# Fitting a nanobody to a Streptomyces immunity protein

How can one binder cover aromatic rings, satisfy exposed backbone and accommodate charges of both signs? That is the problem at this site on a Streptomyces contact-dependent growth inhibition system immunity protein, where loops meet charged helices.

Target: MRVPLGELSAADLRTLLSRQVALPYVLPFAVRLLIEEPLLDACFYEGDLLLAAVNAPASAWALLPEPGARLRAVITTLPEAMVAGLTRGAAEDLARFVARPEMLR

Starting nanobody: QVQLVETGGGLVQAGGSLRLSCAASGNTLNNYVVGWFRQAPGKQRELVAAIKVDGSTNYADSVKGRFTISRDNTKGSVYLQMNSLKPEDTAVYYCAAHDLNRGGPSSDYWGRGTQVTVSS

The two are predicted to dock like this:
């Protein structure tokens, strides 16, 4: 049997983020995947999990300063060429997330 | 704005087949990445299958070999052919579409869902 009981797939995480369900519990798992594969195609397109994570409300990230800092670090190391290859508006969303003060996240 | 309409749901015996259709009201899905998702009572919504604009596909392990997602670019529609249905496939099935010209989950469009019930 190859189904990990109780584990959420990348697609499950993207879906929960899109629906804003259980964000304080979902975001740390998403960050762990994004550290390993920042531009992971979870279900729709390259970078879709990353974009879903950075678009989560500031109120959810305010509960998660350490995961937020880790994700910010990952984003700032992404080559500009890789970011430019993403969907329209992706670079703006990522920049907005990185520029957000940690205390106000 | 894109409104998605799912059709083809219903009641079917175990081992039977159904074909779900997803269409955009007044528009085409040809330039969208489209996914089929399902939600059983008391469970989280999960991805079943996705098809990209270039025709490449992705499937959940639980449906591989039984379900086929496809695109008809002439009609601008996306289909989910569901064969060898099991009671565990009982769920509301949702079509979702994402426009690659926009980033983030706010660019996801969801249908209202169609019920699939598989009786033993």
């Amino acid at each position: 049997m190859r189904v990990p009981l109780g584990e959420l797939s990348a697609a499950d995480l993207r879906t929960l983020l899109s629906r804003q369900v259980a964000l304080p519990y979902v975001l740390p798992f998403a960050v762990r995947l994004l550290i390993e594969e920042p531009l992971l195609d979870a279900c729709f397109y390259e970078g879709d999990l990353l974009l879903a994570a950075v678009n989560a409300p500031a109120s959810a990230w305010a509960l998660l300063p350490e995961p937020g800092a880790r994700l910010r670090a990952v984003i700032t190391t992404l080559p500009e060429a890789m970011v430019a290859g993403l969907t329209r508006g992706a670079a703006e969303d990522l920049a907005r997330f990185v520029a957000r003060p940690e205390m106000l996240r | 704005q894109v409104q998605l309409v799912e059709t083809g749901g219903g009641l079917v015996q175990a081992g039977g087949s159904l074909r779900l259709s997803c269409a955009a009201s007044g528009n085409t899905l040809n330039n969208y990445v489209v996914g089929w998702f399902r939600q059983a009572p008391g469970k989280q919504r999960e991805l079943v299958a996705a098809i990209k604009v270039d025709g490449s596909t992705n499937y959940a392990d639980s449906v591989k070999g039984r379900f086929t997602i496809s695109r008809d670019n002439t009609k601008g529609s996306v289909y989910l052919q569901m064969n060898s249905l099991k009671p565990e496939d009982t769920a509301v099935y949702y079509c979702a579409a994402h426009d690659l010209n926009r980033g983030g989950p706010s660019s996801d469009y969801w249908g209202r869902g169609t019920q699939v019930t598989v009786s033993s």

Every structure and binding verdict here is computed rather than measured. Numbering is sequential along each chain, with no antibody scheme.

## Trial 1: V33S/G103V

How does V33S/G103V affect binding?

Prediction: Favourably; binding improves.

In CDR1, Ser33 keeps valine's contact with target Phe44 and adds a hydrogen bond to its backbone. In CDR3, Val103 trades glycine's backbone bond with target Arg88 for packing against Leu51, Thr87, Gly89 and Ala90, plausibly covering surface that glycine cannot. Either replacement could drive the gain, and both carry forward.

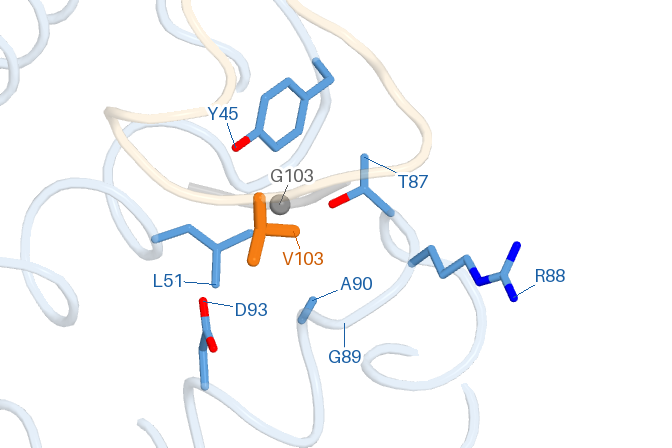
G103V near target Leu51 and Thr87, with the old residue gray, the new orange and the target blue. Here and below, any dashes link polar atoms that lie close in one sampled model; a bond that most other predictions lack is treated as absent in the text.

## Trial 2: A96F/D108L

Does A96F/D108L leave binding unchanged?

Prediction: No, binding drops sharply.

In CDR3, Asp108 forms a salt bridge with target Arg14 and a hydrogen bond to Ser18; leucine can make neither. Ala96 only grazes target Phe44, but a ring may not fit there. The variant cannot be placed reliably, so these reasons are inferred.

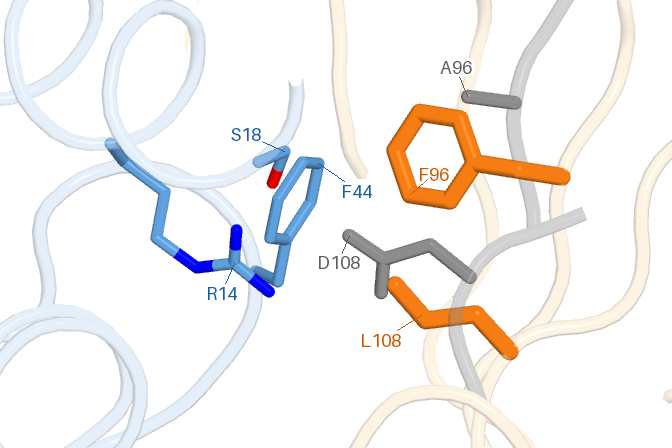
A96F/D108L near target Arg14, Ser18 and Phe44.

## Trial 3: S33R/V103I

Does S33R/V103I raise binding?

Prediction: It doesn't; it lowers it greatly.

Arginine puts a long, charged chain where Ser33 meets the backbone of target Phe44, while isoleucine enlarges the already packed Val103. Crowding is plausible, though no dependable structure confirms it.

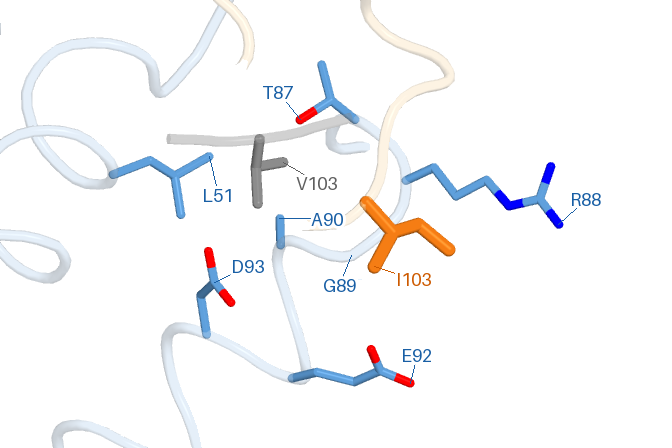
V103I laid onto the earlier pose, near target Leu51, Thr87 and Ala90.

## Trial 4: S33Y/N101K

Does S33Y/N101K strengthen, weaken or preserve binding?

Prediction: Weakens it, by this estimate.

Binder Asn101 only brushes target Arg88, but lysine could bring like charges together. Tyrosine may be too large for serine's place beside target Phe44. The variant's position is uncertain, leaving both ideas open.

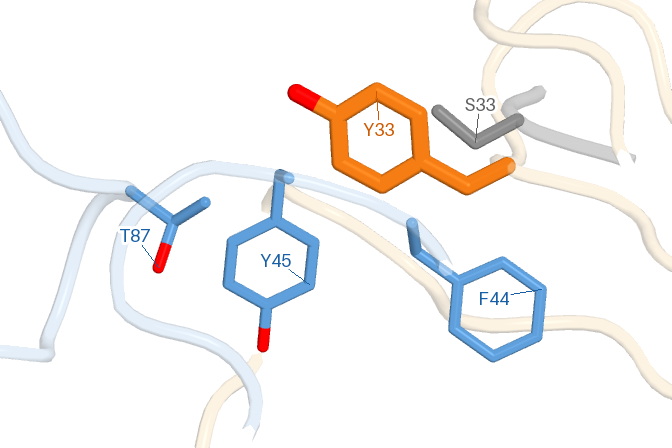
S33Y near target Phe44, Tyr45 and Thr87.

## Trial 5: L100I/G104S

Is L100I/G104S a gain or a loss for binding?

Prediction: Seemingly neither; about a wash.

In CDR3, Leu100 rests against target Tyr45, whereas Ile100 merely skims Thr87. Ser104 loses glycine's faint contacts, while binder Pro105 gains packing with target Leu51, perhaps compensating. V33S/G103V remains the best design so far.

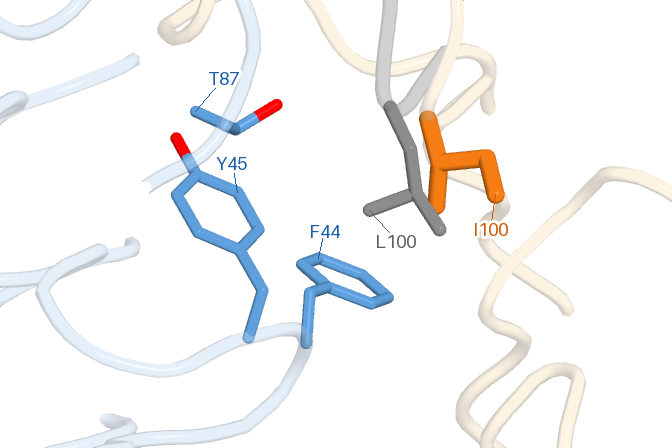
L100I near target Phe44, Tyr45 and Thr87.

## Trial 6: G35T/L100M

What is the effect of G35T/L100M on binding?

Prediction: Favourable; binding improves greatly.

In CDR1, Gly35 hardly reaches target Phe44, but Thr35 hydrogen-bonds to the backbone of Cys43. Met100 lies against target Tyr45, as leucine does. The new bond is an appealing explanation, though nearby contacts also shift and neither replacement is tested alone. Both are kept.

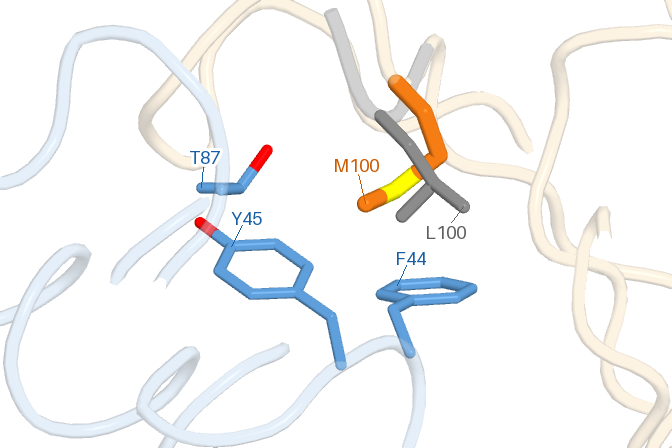
L100M near target Phe44, Tyr45 and Thr87.

## Trial 7: T35L/G104S

Is binding the same after T35L/G104S?

Prediction: No, it falls steeply.

Leucine lacks the hydroxyl that Thr35 offers target Cys43, and serine may disturb the backbone bond from Gly104 to target Tyr45. No reliable pose emerges, but G104S's earlier part in a neutral pair casts suspicion on T35L.

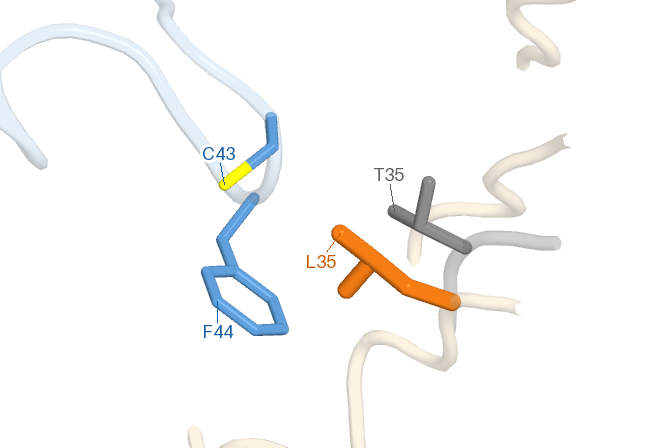
T35L near target Cys43 and Phe44.

## Trial 8: T35V/G104T

Does T35V/G104T increase binding?

Prediction: It doesn't; it reduces it.

Val35 has threonine's shape and touches target Cys43 and Phe44, but cannot supply its hydrogen bond. Thr104 loses glycine's bond to target Tyr45, and neighbouring Val103 slips off target Leu51 and Ala90. Both replacements may cost something.

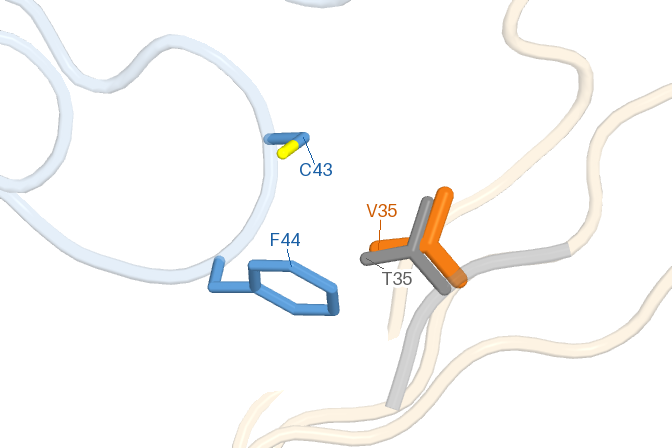
T35V near target Cys43 and Phe44.

## Trial 9: R102Y/G104A

Will R102Y/G104A strengthen, weaken or preserve binding?

Prediction: Strengthen it, by this estimate.

Ala104 sets its methyl group against target Asn55. Glycine's backbone bond to target Tyr45 goes, but binder Val103 now supplies one. Neither arginine nor tyrosine at binder position 102 makes lasting contact, so the contacts point to alanine without isolating it. Both replacements carry forward.

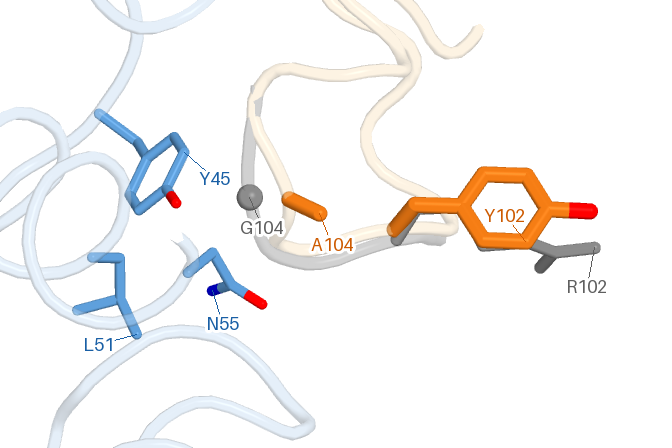
R102Y/G104A with target Tyr45, Leu51 and Asn55.

## Trial 10: A96K/P105V

Does binding gain or lose from A96K/P105V?

Prediction: Seemingly a large loss.

Lys96 keeps alanine's contact with target Phe44 and bonds to Thr15, but may partly bury a charge. Val105 retains proline's packing against target Ser18 and Ala52 while losing the backbone bond to Ser18. Binder Phe37, Asp108 and Trp110 also shed contacts, suggesting a poorer overall fit.

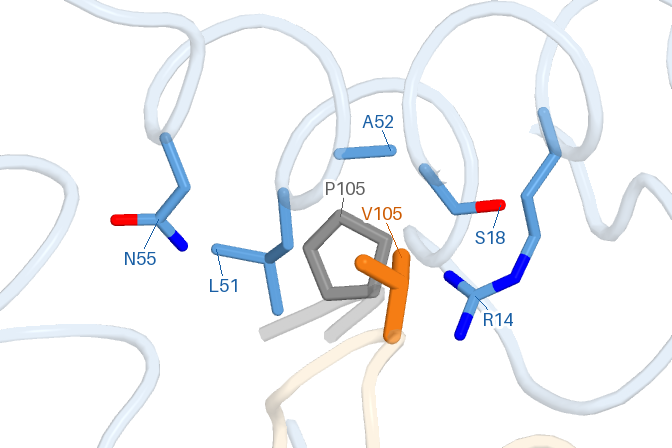
P105V near target Ser18, Ala52 and Asn55.

## Trial 11: A97L/V103T

How does A97L/V103T affect binding?

Prediction: Unfavourably; binding suffers.

Binder residue 97 only grazes target Phe44 either way. Thr103 keeps most of valine's contacts and gains a hydrogen bond to target Asp93, but loses Thr87. That bond may not repay the cost of stripping water from a hydroxyl.

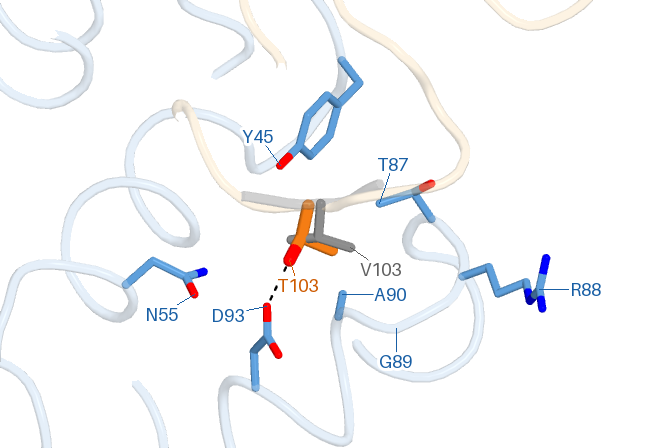
V103T near target Tyr45, Thr87 and Asp93.

## Trial 12: T35I/V103K

Does T35I/V103K leave binding unchanged?

Prediction: No, it goes far down.

Ile35 exchanges the hydrogen bond to target Cys43 for packing against Cys43 and Phe44. Of valine's target partners, Lys103 retains only Gly89. The chemistry looks reversed: hydrocarbon faces polar backbone, while charge faces a largely nonpolar patch.

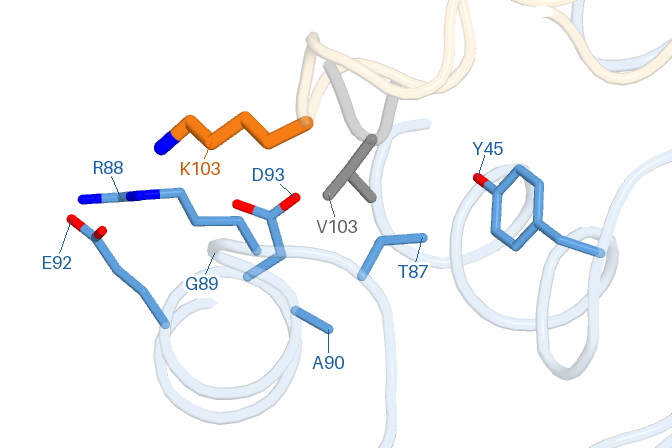
V103K near target Tyr45, Gly89 and Ala90.

## Trial 13: S33Q/V103K

Does S33Q/V103K raise binding?

Prediction: It doesn't; it lowers it sharply.

Glutamine can hydrogen-bond, but may be too long to copy Ser33's bond to target Phe44. Lysine again removes Val103's compact nonpolar surface. Without a trustworthy pose, both explanations are tentative.

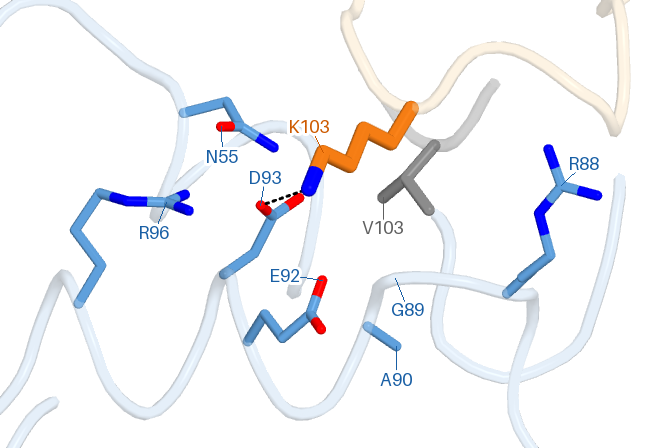
V103K with target Arg88, Glu92 and Asp93.

## Trial 14: P105N/D108Y

Is binding stronger, weaker or preserved with P105N/D108Y?

Prediction: Much weaker, by this estimate.

Asparagine removes the rigid Pro105 ring lying against target Ser18 and Ala52, and tyrosine removes the charge pairing Asp108 with target Arg14. CDR3 may lose both shape and anchorage, although the new contacts cannot be modelled confidently.

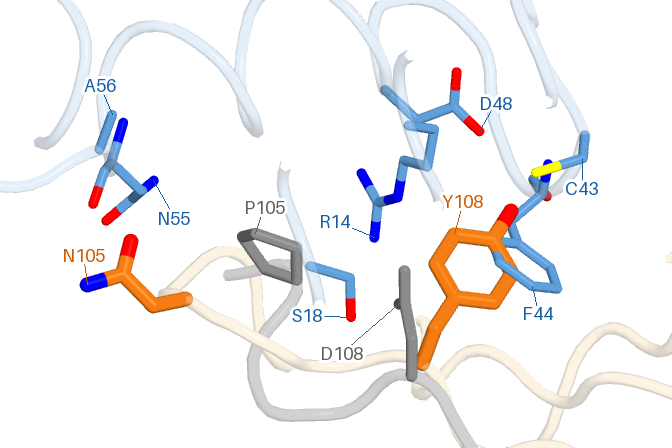
P105N/D108Y laid onto the earlier pose, near target Arg14, Ser18 and Phe44.

## Trial 15: T35K/N101D

Is T35K/N101D a gain or a loss for binding?

Prediction: Seemingly a heavy loss.

Lys35 keeps threonine's bond to target Cys43 and adds a salt bridge with Asp41. Yet the binder shifts, and its Ser33 and Phe37 lose packing, suggesting that lysine fits only at its neighbours' expense. Asp101, like asparagine, scarcely meets target Arg88.

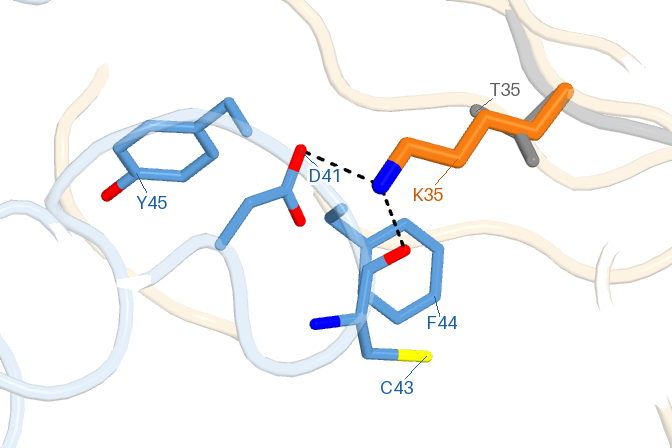
T35K near target Asp41 and Cys43, with the old binder laid onto the new pose.

## Trial 16: S33N/P105L

What effect does S33N/P105L have on binding?

Prediction: Unfavourable; binding suffers badly.

Asn33 preserves serine's bond to target Phe44 but loses the packing. Leu105 does the opposite, preserving proline's packing but losing the backbone bond to target Ser18. Binder His98 also loses its bond to target Arg14, hinting at wider disruption.

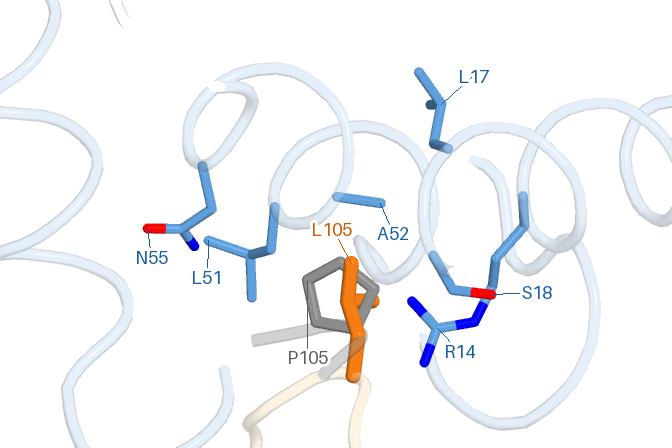
P105L near target Arg14, Ser18 and Ala52.

## Trial 17: A96V/D108E

Does binding stay level with A96V/D108E?

Prediction: No, it drops a long way.

Valine adds branching where Ala96 meets target Phe44. Glutamate keeps the charge that Asp108 presents to target Arg14 but extends it by one carbon. Space may be tight here, though the variant's placement is too uncertain to say.

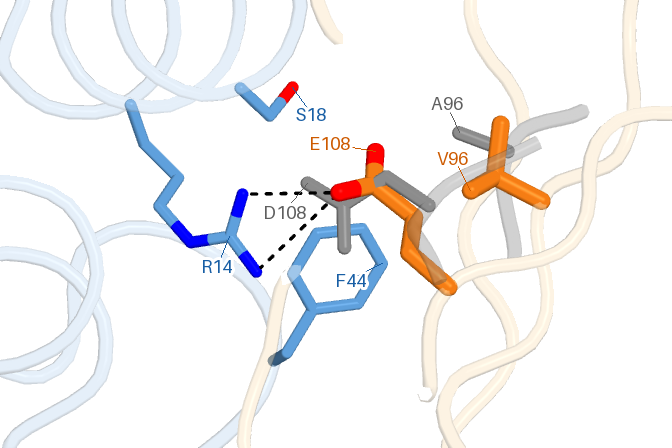
A96V/D108E near target Arg14, Ser18 and Phe44.

## What this target wants

The best design overall comes from trial 9 and carries V33S/G35T/L100M/R102Y/G103V/G104A. It has a confidently modelled interface and is predicted to bind far better than the starting nanobody.

Final sequence: QVQLVETGGGLVQAGGSLRLSCAASGNTLNNYSVTWFRQAPGKQRELVAAIKVDGSTNYADSVKGRFTISRDNTKGSVYLQMNSLKPEDTAVYYCAAHDMNYVAPSSDYWGRGTQVTVSS

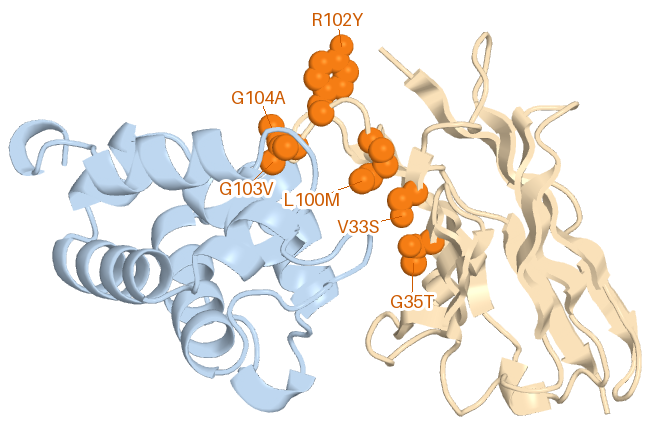
The final complex, with the target pale blue, the binder pale orange and replaced side chains as orange spheres.

The predictions favour small hydroxyl-bearing residues, Ser33 and Thr35, against the backbone of target Phe44 and Cys43. Binder Ala96, His98 and Met100 cover the target's Phe44 and Tyr45. Further along CDR3, compact nonpolar residues fare best: Val103 against target Leu51 and Ala90, Ala104 against Asn55, and Pro105 against Ser18 and Ala52. Binder Arg45, Lys52 and Asp108 form salt bridges with target Asp12, Asp41 and Arg14, respectively.

Because the replacements come in pairs, single-position lessons are inferences. With that caution, the predictions favour keeping the binder's Pro105 and Asp108, and avoiding bulk at 33 and 96, long or purely hydrocarbon side chains at 35, and polarity or charge at 103.